Fitting a nanobody to a gene transfer agent family protein

A helical surface that mixes oily side chains with polar ones poses a problem for any binder. Covering the oily patches releases water, which is favorable, but a polar group buried along the way needs a new hydrogen-bond partner. The site here, on a gene transfer agent family protein from Ancylobacter, was of this kind, and the binder was a nanobody. The structures and binding effects below, however plausible, were computed rather than measured.

Target sequence: MTAMVANPHRGQVSLVAGEATYTLSMSINAMCALEAHLGRPMGAVMTDILAMHGDPSRMSLTLLRAVLWAALRDHHSVDEAKAGEVMGEVGLPSALAGVTQAFTLAFPAKKAGADVRPPAATG

Starting nanobody: QVQLVESGGGLVQAGGSLRLSCAASGSHIWYFLLGWYRQAPGKQRELVAAIHIQPFKAYADSVKGRFTLSRDNAKNTVYLQMNSLKPEDTAVYYCNVMALRPYWGQGTQVTVSS

A model of the two together, with the target as the first chain:
Amino acid sequence: MTAMVANPHRGQVSLVAGEATYTLSMSINAMCALEAHLGRPMGAVMTDILAMHGDPSRMSLTLLRAVLWAALRDHHSVDEAKAGEVMGEVGLPSALAGVTQAFTLAFPAKKAGADVRPPAATG
Amino acid sequence: QVQLVESGGGLVQAGGSLRLSCAASGSHIWYFLLGWYRQAPGKQRELVAAIHIQPFKAYADSVKGRFTLSRDNAKNTVYLQMNSLKPEDTAVYYCNVMALRPYWGQGTQVTVSS
């Protein structure tokens, strides 16, 4: 919750690789770029990412790299090749966990403020 | 700290139905992605269905048209209605919440006899 670390209130997640720290978020622009890049709607992409958890046979390296690229682009100047390097540096389980957390935080409800509000306010 | 309690599993004949429940305590599931995963003996755990507060729902291809997710935010509970059950659906079913860290329930056994 400092300026030097990812802020979950802003939908941000940190990935650490040795001394490097990478910030992930799935902003609307990042999600649009990912949809345009993949030619697939975000719902289908999210479903495939969730399917990779706990099932190595569903792991798609090209899909995970594309999603990581999109999640990195608001905070880092990276192309897909660099995203692949980051993926290798942090490891596949960490990359998958990171992009999944970024998706979870991307939707419009504010977690801290929302705990004291009725569910209908987040409809 | 989130605690998840699954219930509703059991033994059922092929073609039958079961309704699984996942009750959350310690946090409201209104703002988190909640999923059901299953693990059959000798197999990896796989996604069955997931739901978010937005109208996003995800289903594995093997269960589409047979399983239906719903949530009751007032009860902090998510339900998985499983219809037209097949022996291949036999597994331990786990509830999962993807918050800032993943939380898993203890699992509930579903056994579908042929």
């Amino acid at each position: 919750m400092t300026a030097m670390v990812a802020n979950p209130h802003r939908g941000q997640v940190s990935l650490v690789a040795g001394e490097a720290t990478y910030t992930l978020s799935m902003s609307i622009n990042a999600m649009c770029a990912l949809e345009a890049h993949l030619g697939r709607p975000m719902g289908a992409v999210m479903t495939d990412i969730l399917a990779m958890h706990g099932d190595p046979s569903r792991m798609s390296l090209t899909l995970l790299r594309a999603v990581l690229w999109a999640a990195l682009r608001d905070h880092h100047s990276v192309d897909e090749a660099k995203a692949g390097e980051v993926m290798g540096e942090v490891g596949l389980p960490s990359a998958l966990a990171g992009v999944t957390q970024a998706f979870t935080l991307a939707f419009p409800a504010k977690k801290a403020g929302a705990d004291v509000r009725p569910p209908a306010a987040t409809g | 700290q989130v605690q998840l309690v699954e219930s509703g599993g059991g033994l059922v004949q092929a073609g039958g139905s079961l309704r699984l429940s996942c009750a959350a305590s310690g946090s409201h599931i209104w703002y988190f992605l909640l999923g059901w995963y299953r693990q059959a003996p000798g197999k990896q755990r796989e996604l069955v269905a997931a739901i978010h507060i937005q109208p996003f729902k995800a289903y594995a291809d093997s269960v589409k048209g047979r399983f239906t997710l719903s949530r009751d935010n007032a009860k902090n509970t998510v339900y998985l209605q499983m219809n037209s059950l097949k022996p291949e659906d036999t597994a331990v079913y786990y509830c999962n919440v993807m918050a800032l860290r993943p939380y898993w329930g203890q699992g509930t056994q579903v056994t579908v006899s042929s």

Residues are numbered sequentially along each chain, not by an antibody scheme. At the start, the nanobody's framework and its CDR1 loop met the target around Leu50, CDR2 lay near Gly43 and Phe107, and CDR3 reached Thr100 and Gln101. Each mutant carried two nanobody swaps and was compared with the running best.

The first mutant combined I53F and F56I in CDR2. Ile53 had no steady contact, while Phe56 rested on the target's Gly43 and Met46. With these swaps, predicted binding got worse, and the complex could not be modelled reliably. Glycine leaves its backbone exposed, and branched isoleucine may have covered that spot less well than a flat ring.

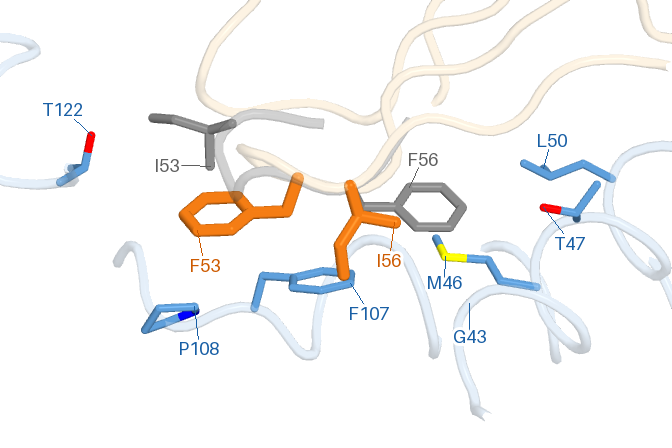
I53F and F56I laid onto the earlier pose near target Gly43, Met46 and Phe107, with old side chains gray, new ones orange and target residues blue. These views use one predicted model apiece and draw its polar contacts as dashes; some don't hold up in repeat predictions, and the text doesn't count them.

W30S and F56S replaced Trp30 in CDR1, which had no lasting contact, and the same Phe56 ring. The binder appeared to hold the target less tightly in the prediction, and its placement was uncertain. A small, polar serine at 56 would plausibly leave the target's Met46 uncovered.

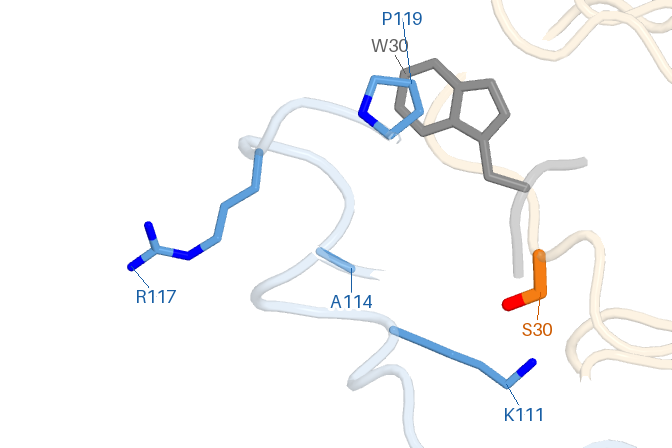
W30S laid onto the earlier pose, near target Lys111, Arg117 and Pro119.

I53L and A99L changed the non-contacting Ile53 and, in CDR3, Ala99, which grazed the target's Gln101. Following these swaps, the binder was predicted to bind more weakly. No dependable structure emerged, and such sparse original contacts do not explain the loss.

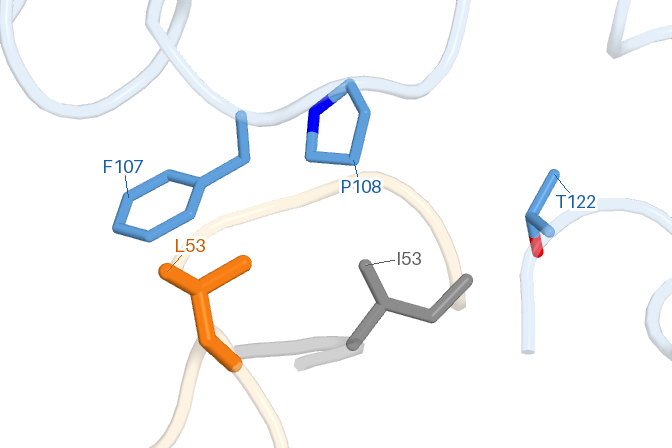
I53L laid onto the earlier pose, near target Phe107, Pro108 and Thr122.

F56Y added a hydroxyl to the ring over the target's Gly43 and Met46. It came with M98H in CDR3, where Met98 lay against the target's His53 and Thr100 and hydrogen-bonded through its backbone to Thr104. Modelled in complex, this mutant seemed about equal as a binder, and the starting design stayed the running best. The nanobody shifted, with Tyr56 keeping only Gly43 and His98 touching Leu50, His53 and Thr100. Framework Arg45 also reached the target's Gly54, so gains and losses may have cancelled.

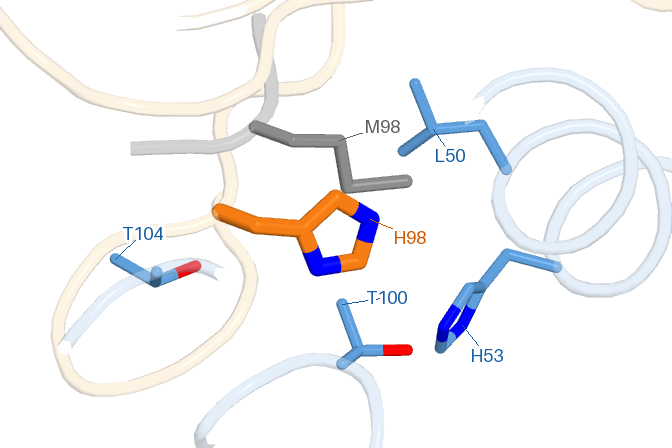
M98H with target Leu50, His53, Thr100 and Thr104.

Q54F and R101T altered Gln54 in CDR2, which had no steady partner, and Arg101 in CDR3, which brushed the target's Gln101. For this pair, computed binding got worse. The model gave no trustworthy arrangement, leaving the cause open.

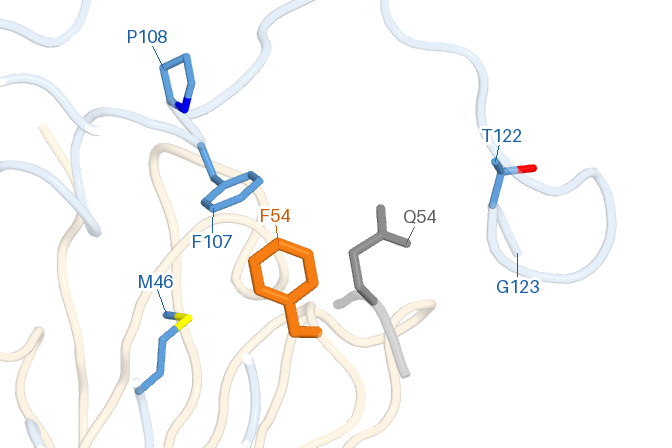
Q54F near target Met46, Phe107 and Pro108.

H52N and A99N put asparagine in place of His52 in CDR2, which leaned on the target's Phe107, and Ala99, at the edge of its Gln101. The binder appeared to bind more tightly in the prediction and became the running best. Asn52 only skimmed the target's Thr104 and Phe107, and Asn99 still just brushed Gln101. The nanobody had moved, however, bringing its Arg45, Asn73 and Leu100 against the target's Gly54, Lys111 and Met4, respectively. The benefit may have come from this reseating.

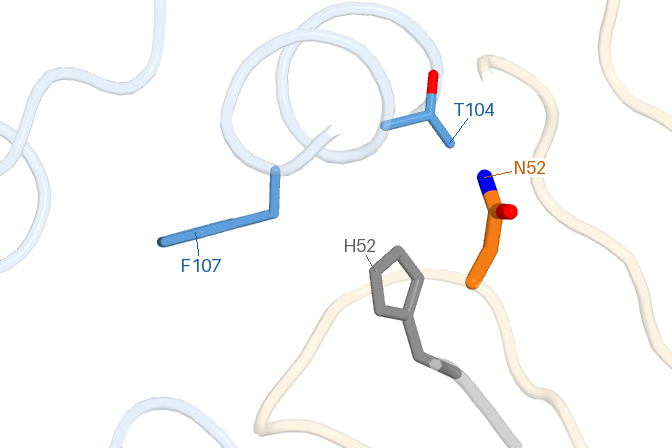
H52N with target Thr104 and Phe107.

H28N changed a CDR1 histidine with no steady contact, while N52H put histidine back beside the target's Thr104 and Phe107. Following these swaps, predicted binding was much weaker. Asn28 found no partner and His52 made only glancing contacts. Framework Tyr37 traded the target's Gly54 for His53, and contacts with its Asp55 and Lys111 disappeared. This suggested that position 52 preferred the smaller asparagine, although neither swap was tested alone.

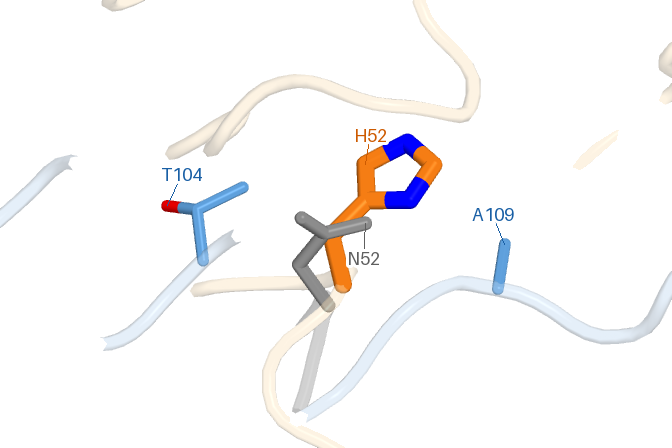
N52H with target Thr104 and Ala109.

S27I and Y31L were both in CDR1. Ser27 grazed the target's Thr122, and Tyr31 lightly touched its Pro8, Gln101, Thr104 and Leu105. The modelled mutant seemed a far weaker binder, with no convincing placement. The ring at 31 may have mattered more than its light contacts implied.

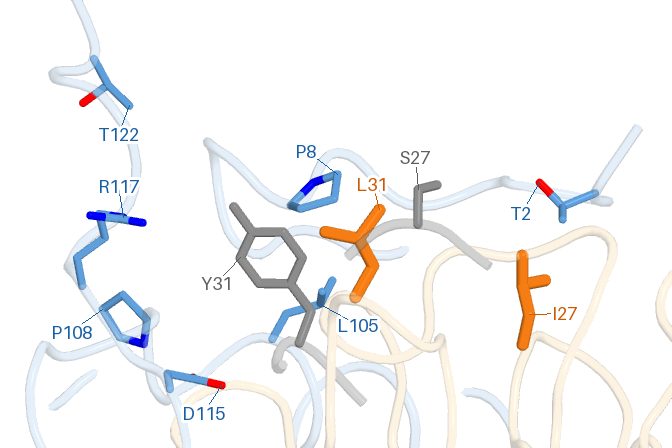
Y31L and S27I near target Pro8, Leu105 and Thr122.

F56W enlarged the ring that now sat on the target's Met42, Gly43 and Phe107, and M98L replaced a methionine lying along its Ala97, Thr100 and Gln101. Here, predicted binding got far worse, and the complex was poorly defined. Tryptophan may have been too bulky, or leucine too short to follow the helix.

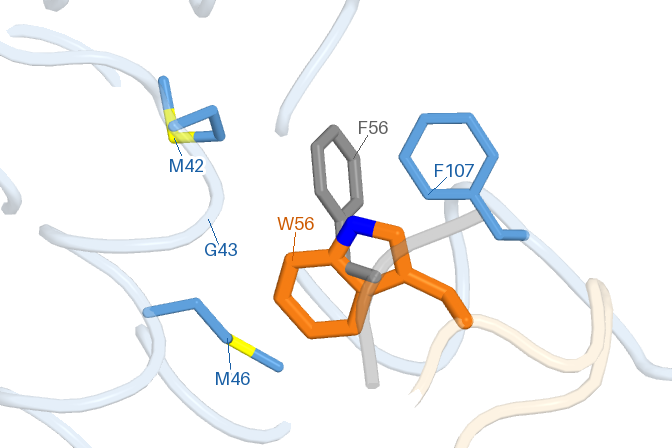
F56W laid onto the earlier pose, among target Met42, Gly43, Met46 and Phe107.

W30D and L100N made two hydrophobic positions polar. Trp30 lay against the target's Lys111, while Leu100 covered its Met4 and Ala6 and made a backbone hydrogen bond to Gln101. The binder appeared to bind far less tightly in the model. Asp30 merely brushed the target's Arg117, Asn100 skimmed Ala97 and Gln101 without the hydrogen bond, and CDR2 lost contacts as the nanobody moved. Asparagine was probably a poor cover for the nonpolar Met4 and Ala6.

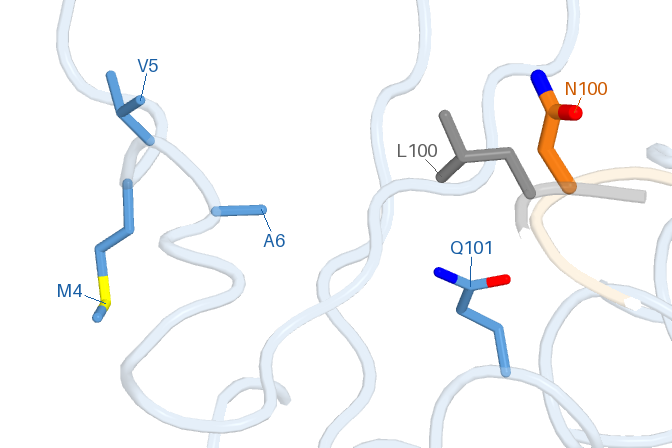
L100N with target Met4, Val5, Ala6 and Gln101.

Y31I and L33R changed the lightly engaged Tyr31 and its CDR1 neighbor Leu33, which rested on the target's Leu50. Afterward, the binder was expected to bind much more weakly and could not be placed with confidence. Burying a charge against leucine is usually costly, and position 31 had again lost its ring.

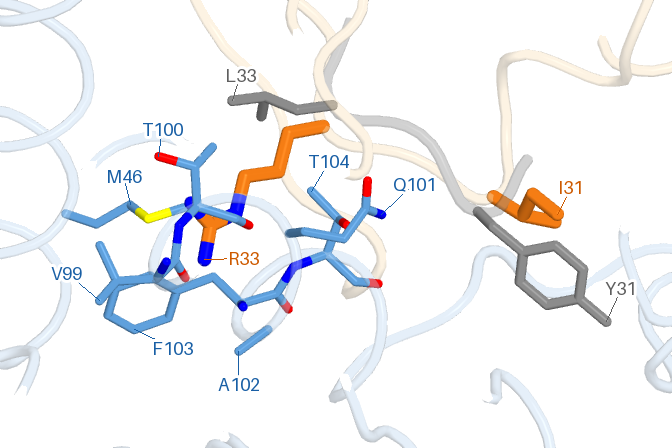
Y31I and L33R laid onto the earlier pose, near target Met46, Thr100, Phe103 and Thr104.

A58V enlarged a CDR2 alanine touching the target's Thr47, and M98F replaced the methionine along its Ala97, Thr100 and Gln101. The modelled mutant seemed a far stronger binder and became the running best, carrying both asparagines forward. Phe98 kept those three partners and added His53, while Val58 met Gly43. As the nanobody resettled, its Leu33 reached the target's Phe103, its Leu47 reached Thr47, and its Asn52 hydrogen-bonded to the Phe103 backbone. Ile53 and Asn73 lost their contacts, but the two new side chains together probably gave a snugger central fit.

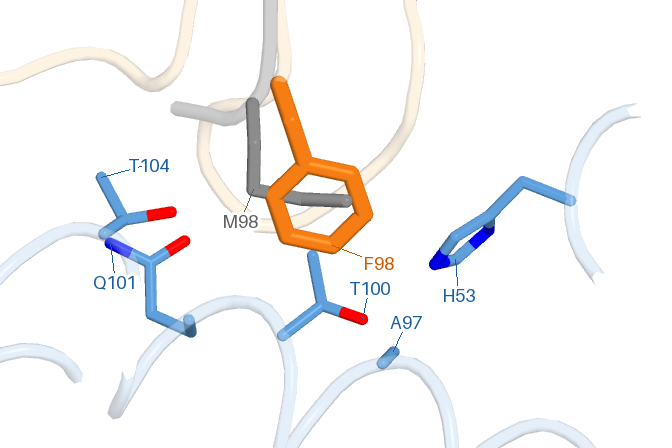
M98F with target His53, Ala97, Thr100, Gln101 and Thr104.

L33I and F56Y were modest chemical changes. Leu33 touched the target's Leu50, Phe103 and Thr104, and Phe56 its Met42, Gly43 and Phe103. With this pair, computed binding got far worse. Ile33 kept Leu50 and Thr104, and Tyr56 lay on Gly43 and Phe107, so both had left Phe103. Asn52 lost its hydrogen bond as well. Tyrosine had been tolerated in an earlier combination, so either the new seating was less forgiving or the branching of isoleucine was responsible.

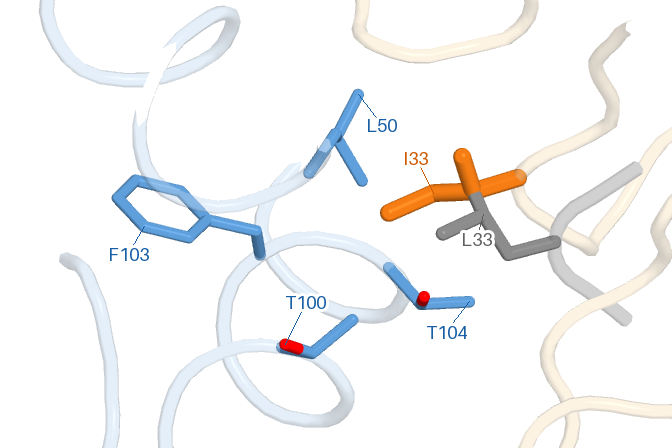
L33I with target Leu50, Thr100, Phe103 and Thr104.

Y31F removed the hydroxyl from a tyrosine that now touched the target's Pro8 and hydrogen-bonded to its Val116 backbone. F98H replaced the ring spanning the target's His53, Ala97, Thr100 and Gln101. The binder appeared to bind much less tightly in the prediction. His98 retained only His53 and Thr100, Phe31 just grazed Thr104, and the shifted nanobody lost contacts through Leu33, Tyr37 and Leu47. Histidine had roughly matched methionine in an earlier pairing, but may have been too small and polar to replace phenylalanine.

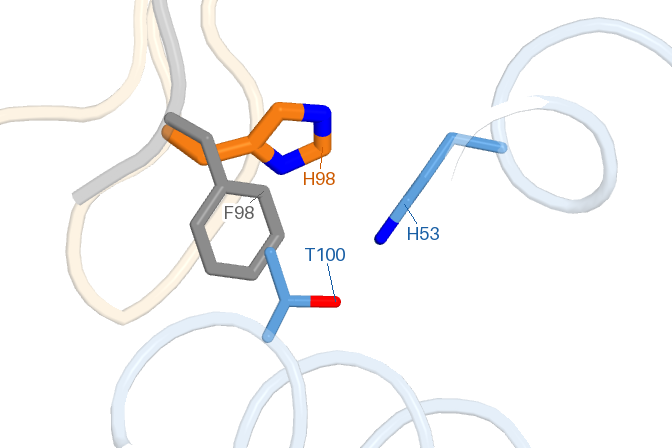
F98H with target His53 and Thr100, the old binder laid onto the new pose.

Q54L and L100G came next. Gln54 now lay against the target's Ala106 and Phe107, hydrogen-bonding to the Ala106 backbone, while Leu100 met its Met4 and Gln101. Following these swaps, predicted binding was much weaker, with no reliable model of the complex. A leucine side chain cannot form that hydrogen bond, and glycine has nothing to cover Met4 with, so either could have hurt.

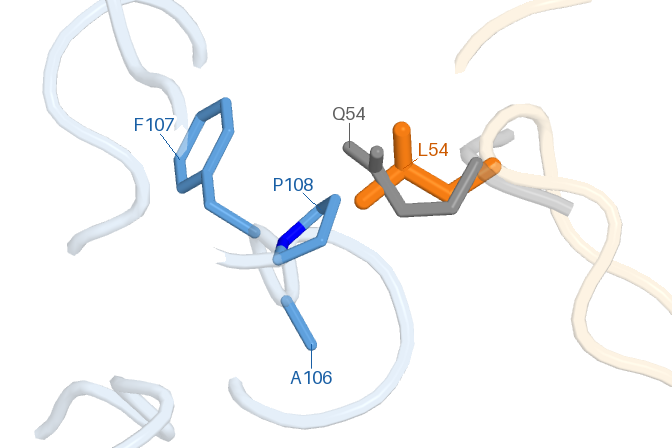
Q54L laid onto the earlier pose, beside target Ala106, Phe107 and Pro108.

F56W and F98S changed the ring on the target's Met42, Gly43 and Phe103 and the ring between its His53 and Gln101. The modelled mutant seemed a far weaker binder, and its position was uncertain. Serine probably left a gap at 98, and tryptophan may again have crowded 56.

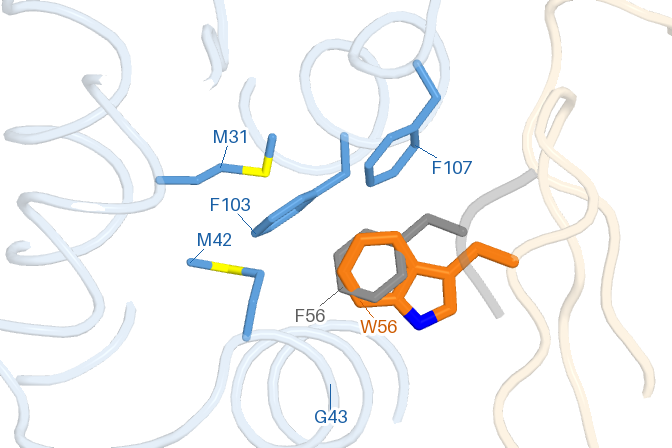
F56W among target Met42, Gly43, Phe103 and Phe107.

W30K was paired with Y31F. Trp30 rested on the target's Pro119, and Tyr31 had its Pro8 contact and its bond to the Val116 backbone. With these swaps, predicted binding got better, making this the running best. Lys30 had no steady partner, while Phe31 settled against the target's Pro8, His9 and Leu105. Shedding the hydroxyl may have let the ring sit deeper in this largely nonpolar patch. The result also pointed to F98H as the likelier cause of the earlier loss with Y31F.

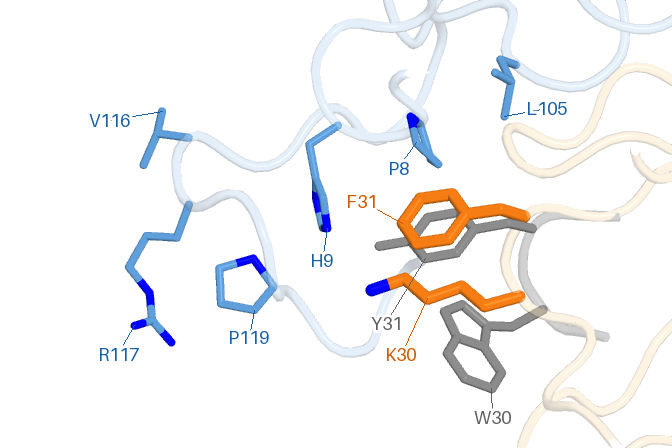
Y31F and W30K near target Pro8, His9, Leu105 and Pro119.

Q54Y and L100F introduced rings at Gln54, which ran along the target's Ala106, Phe107 and Pro108 with its hydrogen bond, and at Leu100, beside the target's Met4 and Gln101. The binder appeared to bind less tightly in the model. Tyr54 kept all three neighbors but not the bond. Phe100 spread over the target's Met4, Val5 and Ala6, yet Phe31 lost His9 and Leu105, and Phe56 lost Gly43. The added bulk may have disturbed the fit elsewhere.

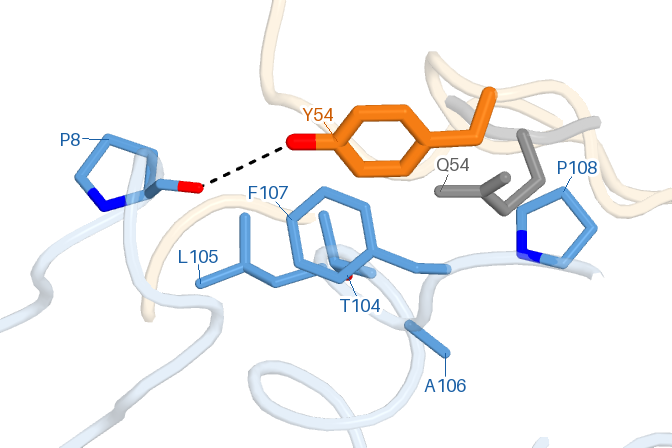
Q54Y with target Ala106, Phe107 and Pro108.

F32T in CDR1 and I53L in CDR2 changed two residues that only brushed the target, Phe32 at Thr104 and Ile53 at Thr104 and Ala106. Following these swaps, the binder was predicted to bind far more weakly. Thr32 gained a hydrogen bond to Thr104, Leu53 had no steady contact, and the nanobody's Trp104 reached the target's Gly54. Meanwhile, Phe31 let go of His9 and Leu105, and Leu33 of Phe103. The original residues may have supported the shapes of their loops, something one new hydrogen bond could not make up for.

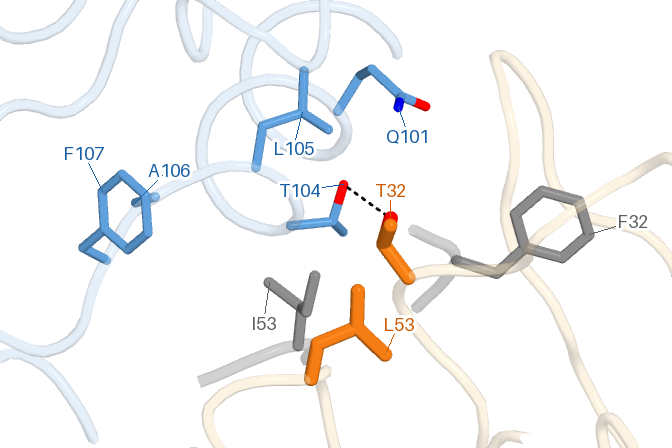
I53L and F32T near target Gln101, Thr104 and Ala106.

The best design overall therefore carried W30K, Y31F, H52N, A58V, M98F and A99N. It was predicted to bind far better than the start, with a confidently modelled interface.

Final nanobody: QVQLVESGGGLVQAGGSLRLSCAASGSHIKFFLLGWYRQAPGKQRELVAAINIQPFKVYADSVKGRFTLSRDNAKNTVYLQMNSLKPEDTAVYYCNVFNLRPYWGQGTQVTVSS

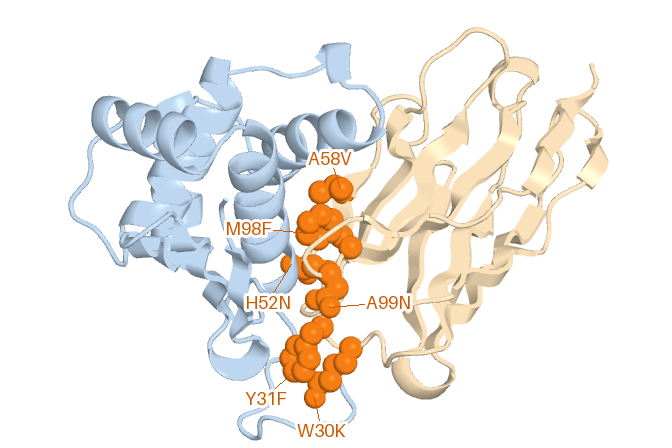
The final complex, with the target pale blue, the binder pale orange and side chains that differ from the start shown as orange spheres.

For this target, the predictions favored well-fitted hydrophobic side chains, though paired swaps make each individual preference an inference. Three nanobody phenylalanines carried much of the interface: Phe31 on the target's Pro8, His9 and Leu105, Phe56 on Met42, Gly43 and Phe103, and Phe98 on His53, Ala97, Thr100 and Gln101. Aliphatic residues filled in around them, with Leu33 on the target's Leu50, Phe103 and Thr104, Val58 on Gly43, and Leu100 on Met4 and Gln101.

Side-chain amides were favored where the target exposed its backbone, with Asn52 bonding to the target's Phe103 and Gln54 to its Ala106. The framework mattered to the modelled interface too, as Tyr37, Gln44, Arg45 and Leu47 covered the target from Thr47 to Asp55, and Tyr37 bonded to the Leu50 backbone.

The predictions argued against losing the ring at nanobody position 31, putting charge or early branching at 33, resizing the ring at 56, replacing Phe98 with something smaller and polar, and giving up the amides at 52 and 54 or the leucine at 100. They also favored leaving Phe32 and Ile53 alone, even though neither made much contact with the target.